# Side-chain changes in a minibinder against a Salibacterium YPEB domain protein

The target is the peptidase propeptide and YPEB domain-containing protein from Salibacterium.

Target sequence: MKRWMLIVAVMISVAFPHVGDAESLNEVFLFKATVEADEGTYHWEYNSPDNFEYHVNGKAMHGEKAKQQVEDMYENISLSQDMDKEAIARAFQNAGYEEMSRIDVRWQDENGDLYTWLWDENQE

Starting minibinder sequence: QNPKYLAVGYPEYDKDGEPEKVIFLVRRKEKGAELIASIEVRMPAEKIEEYENFKIEFEGPDDPEEAVKAAEEKLRARGLEVDAELLQ

All structures and binding outcomes described here are computed predictions, not experimental measurements.

## E46V+Y51D

With E46V+Y51D, in the binder's first helix, computed binding goes down sharply from the starting design, the initial baseline. Neither position holds a steady target contact before or after, yet the pose shifts. The effect is probably indirect, perhaps through the binder's fold.

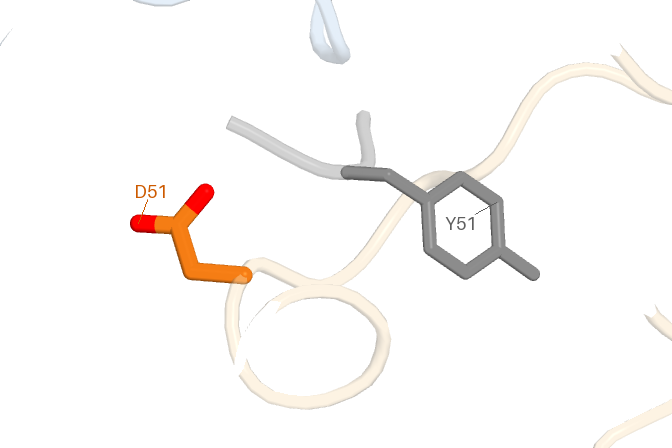
Y51D, with the old binder overlaid on the new pose, old side chain gray and new orange; target residues, blue in other close-ups, are too distant to appear. In every panel, a dashed line is a polar contact in that particular model; the description keeps to bonds found in a majority of the models.

## K15Y+P44F

The loop changes K15Y+P44F give a far poorer predicted binder. In the baseline, the backbone of binder Lys15 hydrogen-bonds to target Arg102, while binder Pro44 has no lasting contact. The candidate cannot be placed reliably, and neither change can be singled out.

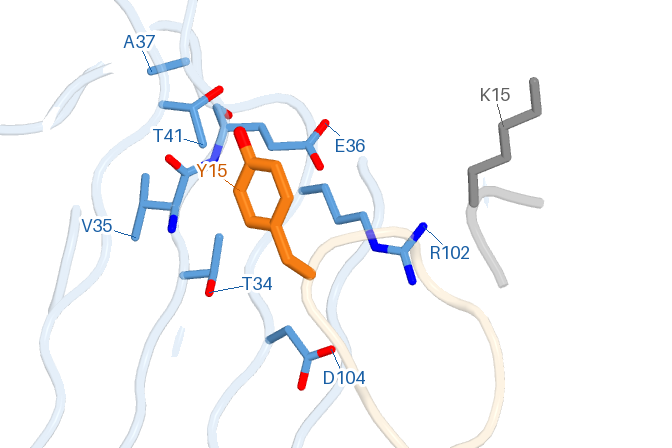
K15Y overlaid on the earlier pose, near target Glu36, Arg102 and Asp104.

## E12K+L25K

E12K+L25K, on the first and second strands, ranks far worse. Binder Glu12 originally grazes target Lys32 and Arg106, and binder Leu25 grazes target Leu30, Gln108 and Leu114. No dependable pose emerges, possibly because the lysines bring positive charge toward an already basic patch.

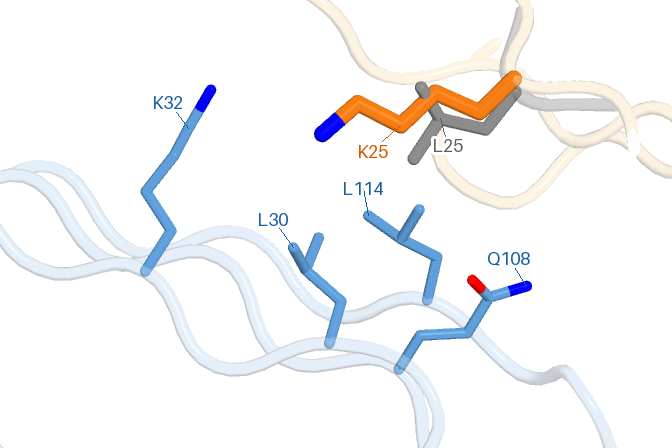
L25K overlaid on the earlier pose, with target Leu30, Lys32, Gln108 and Leu114.

## N53A

N53A, on the fourth strand, is inferior by the score. Binder Asn53 rests against target Asp113 and Leu114 and hydrogen-bonds to the latter's backbone. Alanine hardly reaches Leu114 and the pose shifts, suggesting that the amide helps align this strand.

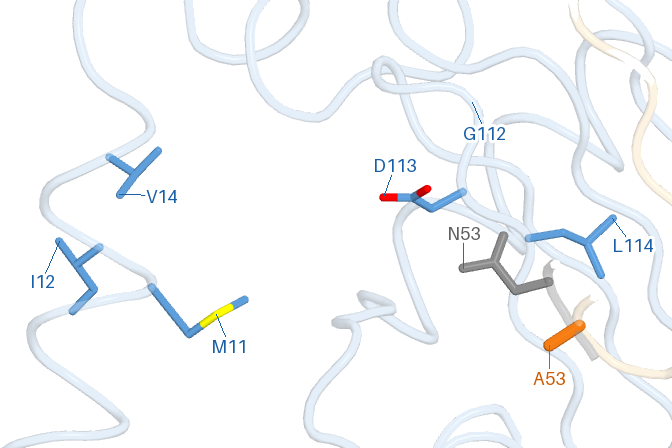
N53A beside target Gly112, Asp113 and Leu114.

## G32L+F54R

Computed binding falls steeply with G32L+F54R. Binder Gly32 lies in a loop skimming target Phe29, Ser48 and Pro49, whereas binder Phe54, on the fourth strand, has no stable target contact. The new pose is uncertain; a crowded loop or a disturbed fold could be responsible.

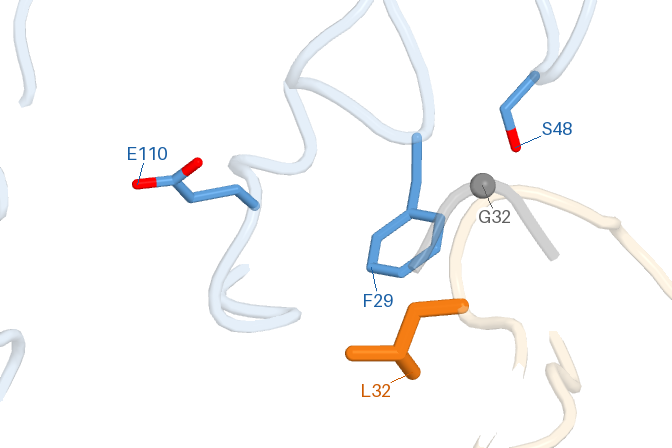
G32L overlaid on the earlier pose, with target Phe29, Ser48 and Glu110.

## E12D

E12D ranks far below the baseline. Binder Glu12 only brushes target Lys32 and Arg106, and aspartate keeps its charge, so contacts do not explain why the pose becomes unreliable. Aspartate's weaker preference for strands may matter.

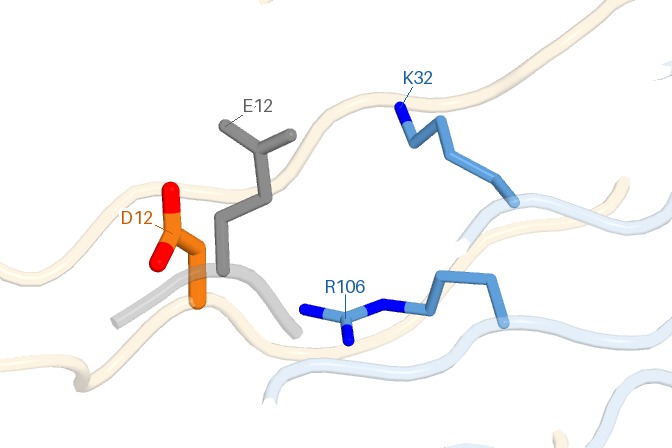
E12D overlaid on the earlier pose, beside target Lys32 and Arg106.

## N2L

N2L, in the binder's N-terminal loop, ranks better and becomes the baseline. Neither residue steadily contacts the target, but the pose shifts: the backbone of binder Gly32 now hydrogen-bonds to target Ser48, and binder Ala33 meets target Phe29. The benefit appears indirect.

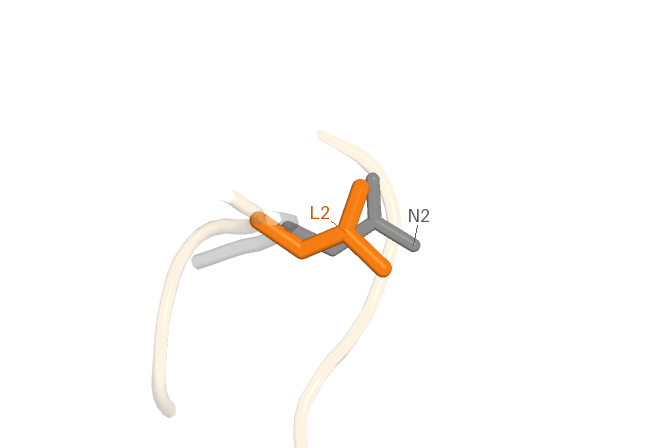
N2L, with the old binder overlaid on the new pose and no target residue near enough to draw.

## Y10E

The modelled interface deteriorates with Y10E, on the first strand. Binder Tyr10 hydrogen-bonds to target Lys32 and lies against target Arg106 and Leu114. Glutamate keeps that packing and forms salt bridges with both basic residues. Charge pairing apparently cannot replace the aromatic ring, perhaps because desolvating a carboxylate is costly.

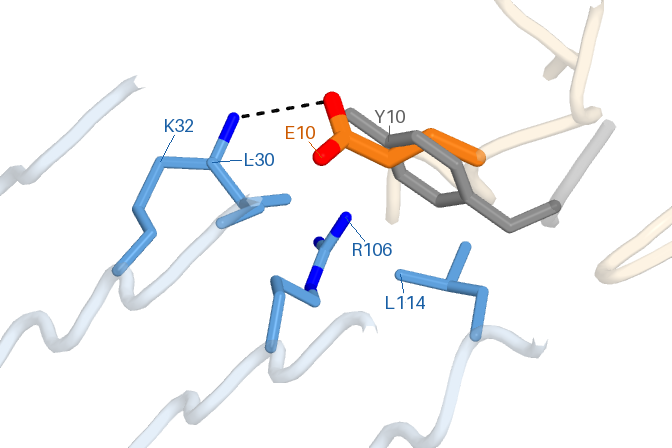
Y10E among target Leu30, Lys32, Arg106 and Leu114.

## L6F+P11V+G17N

Computed binding goes up with L6F+P11V+G17N, and all three changes are carried forward. On the binder's first strand, Phe6 settles against target Phe29, which leucine only grazes, and Val11 keeps proline's backbone hydrogen bond to target Arg106. Binder Asn17, in a loop, adds a hydrogen bond to target Arg102. Aromatic packing, a more regular strand and the new bond may each help, but none is tested alone.

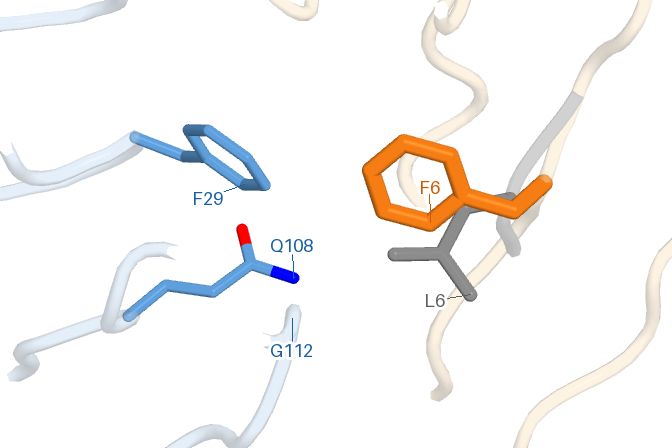
L6F with target Phe29, Gln108 and Gly112.

## L25Y

L25Y is a far poorer predicted binder than the new baseline. The second-strand side chain merely trades a glancing contact with target Leu30 for one with target Lys32. That explains little, although the larger, more polar ring may fit badly among its neighbours.

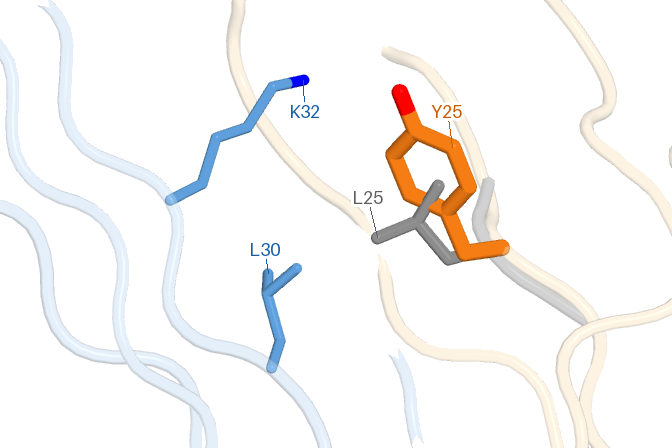
L25Y near target Leu30 and Lys32.

## Y13L

Y13L, on the first strand, is greatly inferior by the score. Binder Tyr13 lies against target Arg106 and Leu118, and with leucine no trustworthy pose remains. A flat ring probably suits this mixed cationic and hydrophobic surface better than a short, branched chain.

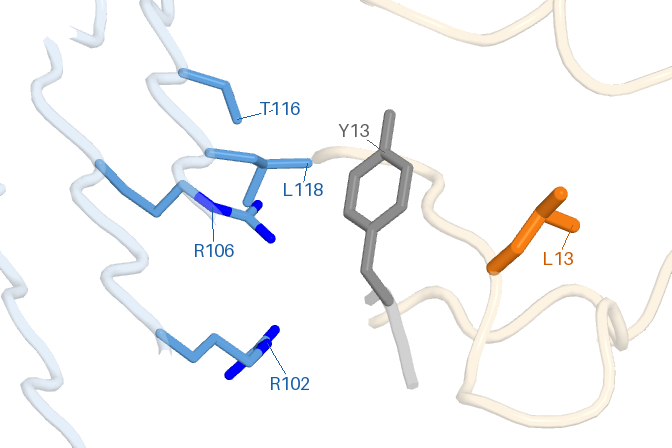
Y13L overlaid on the earlier pose, with target Arg102, Arg106, Thr116 and Leu118.

## N17G+L35P+F54Q

With N17G+L35P+F54Q, the modelled interface deteriorates severely. Binder position 17 loses its hydrogen bond to target Arg102, while loop residue Pro35 retains leucine's contact with target Asn47, and binder position 54 still has no steady partner. Binder Arg27 also loses a hydrogen bond to target Gln108. Lost bonds and a less stable fold are both plausible causes.

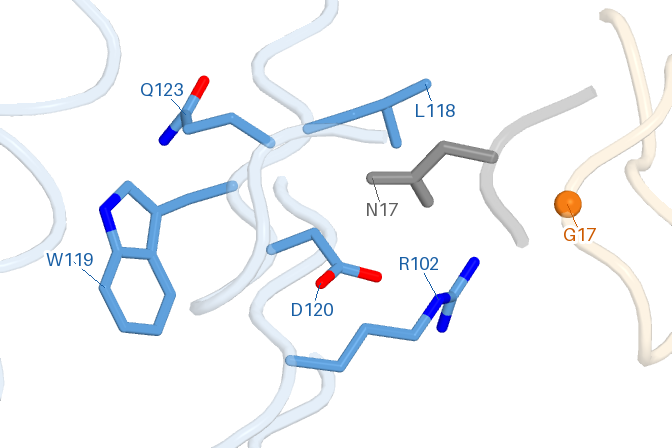
N17G near target Arg102, Asp120 and Gln123.

## G32V

G32V ranks worse. Valine keeps the backbone hydrogen bond to target Ser48 and adds packing against target Pro49, so contacts do not account for the decline. The loop may need glycine's conformational freedom, which would also fit G32L+F54R.

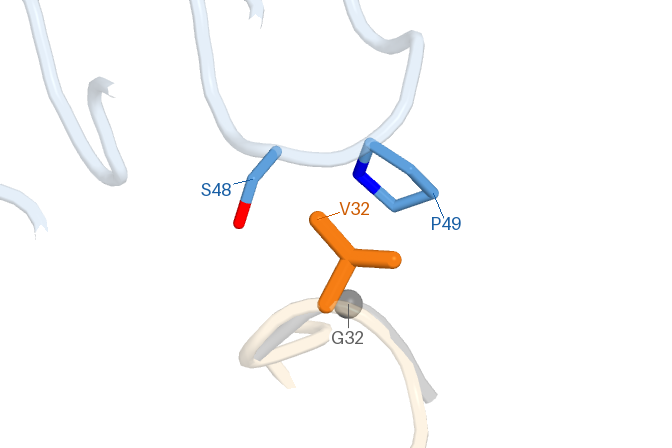
G32V beside target Ser48 and Pro49.

## L25K

L25K alone sends computed binding far down. Lysine engages target Leu30 more fully than leucine does and forms a salt bridge with target Glu45. However, binder Tyr10 loses its own contact with Leu30, and binder Asn53 and Lys55 stop packing against target Asp113. The local gains seem to come at the wider interface's expense.

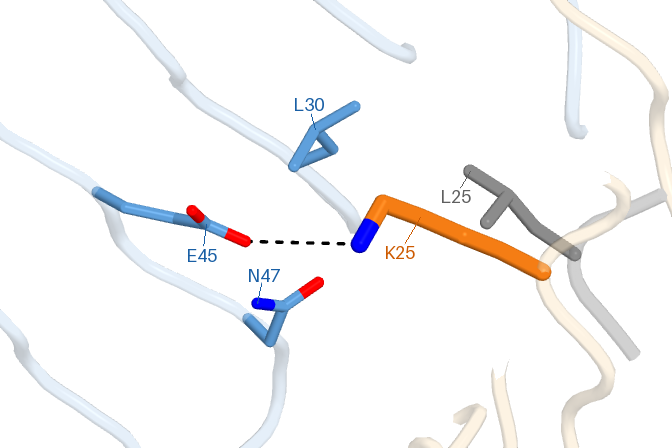
L25K with target Leu30, Glu45 and Asn47.

## I48F+N53A+F54L

I48F+N53A+F54L ranks about level with the baseline and is not kept. Binder positions 48, in the first helix, and 54 remain without steady target contacts, while Ala53 again forfeits the hydrogen bond to target Leu114. New contacts, including a salt bridge from binder Glu52 to target Arg106, may offset that loss.

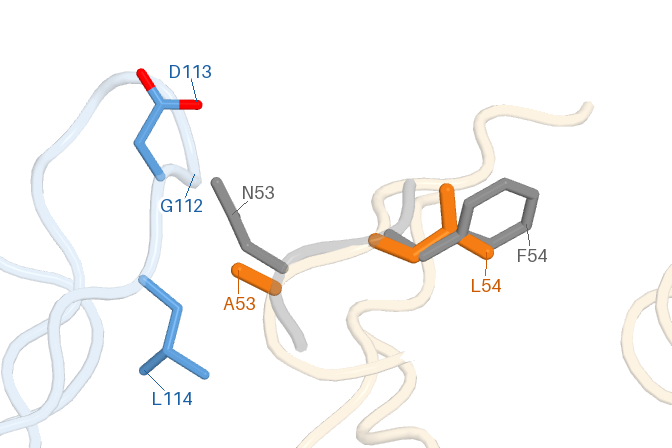
N53A+F54L near target Gly112, Asp113 and Leu114.

## E34P+D83S

E34P+D83S is superior by the score and becomes the baseline. Binder Pro34 only skims target Ser48 and Pro49, whereas glutamate rests against Pro49; binder position 83, on the fifth strand, has no steady contact either way.

Binder Phe6 gains contact with target Gly112, and binder Glu52 pairs with target Arg106, but other contacts vanish, including those that appear with N2L. This mixed picture leaves the gain unexplained, though proline may stiffen its loop usefully.

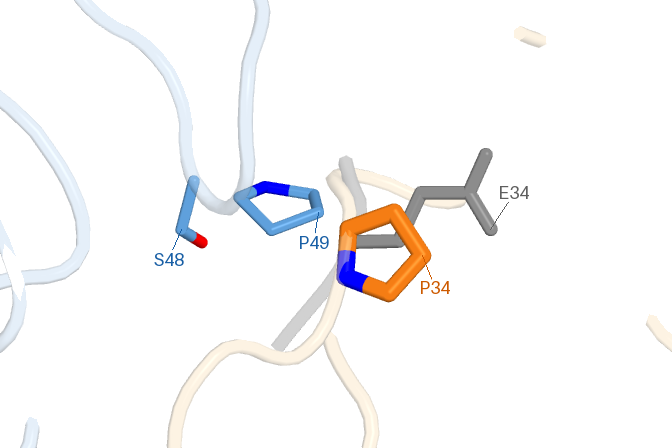
E34P beside target Ser48 and Pro49.

## V8H+R27I+N53Y

The strand changes V8H+R27I+N53Y rank far worse. In the baseline, binder Arg27 lies against target Phe29 and hydrogen-bonds to its backbone and to target Asn47 and Ser48, bonds that an isoleucine side chain cannot make. Binder Val8 and Asn53, both beside target Leu114, become bulkier. Lost bonds or crowding could explain why no convincing pose is found.

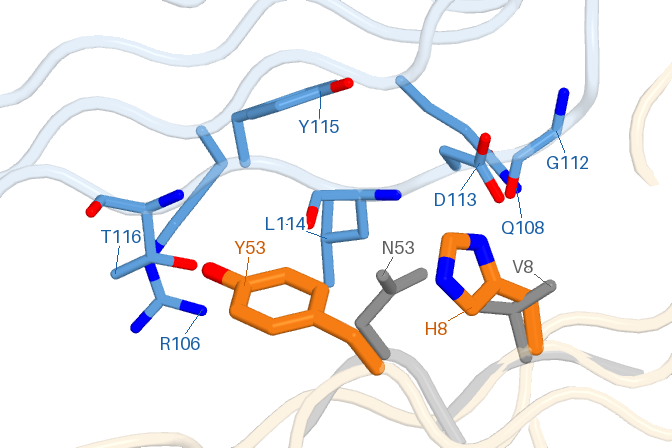
V8H+N53Y overlaid on the earlier pose, with target Gln108, Gly112, Asp113 and Leu114.

## N2L+L6F+P11V+G17N+E34P+D83S

The best design overall carries these six changes. It ranks far better than the starting design, and its interface is predicted with confidence.

Final sequence: QLPKYFAVGYVEYDKDNEPEKVIFLVRRKEKGAPLIASIEVRMPAEKIEEYENFKIEFEGPDDPEEAVKAAEEKLRARGLEVSAELLQ

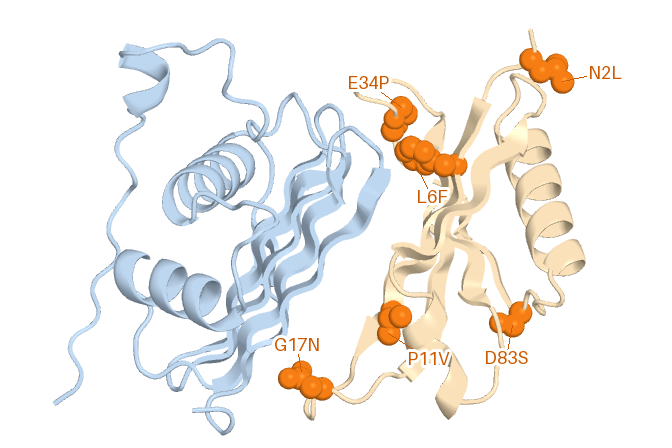
The final complex, with the target pale blue, the binder pale orange and side chains that differ from the start as orange spheres.

The predictions favor aromatic side chains along the binder's first strand: Phe6 against target Phe29 and Gly112, Tyr10 against target Leu30, Arg106 and Leu114, and Tyr13 against target Arg106 and Leu118. Single changes support both tyrosines, whereas Phe6 is tested only in combination.

Around these rings, they favor polar groups with specific partners. Binder Arg27 bonds to target Phe29, Asn47 and Ser48, and the binder amides Asn17 and Asn53 bond to target Arg102 and Leu114, respectively, although Asn53 is dispensable in one combination. Binder Glu52 and Lys55 complement the charges of target Arg106 and Asp113, while binder Val11 and Ala33 contribute through their backbones.

In the binder, the predictions disfavor lysine or tyrosine in place of Leu25, valine in place of Gly32, and shortening Glu12 to aspartate, even though these positions touch the target only lightly. They also disfavor exchanging an aromatic or hydrophobic side chain for a salt bridge: at both positions 10 and 25, the new charge finds a partner and computed binding still goes down.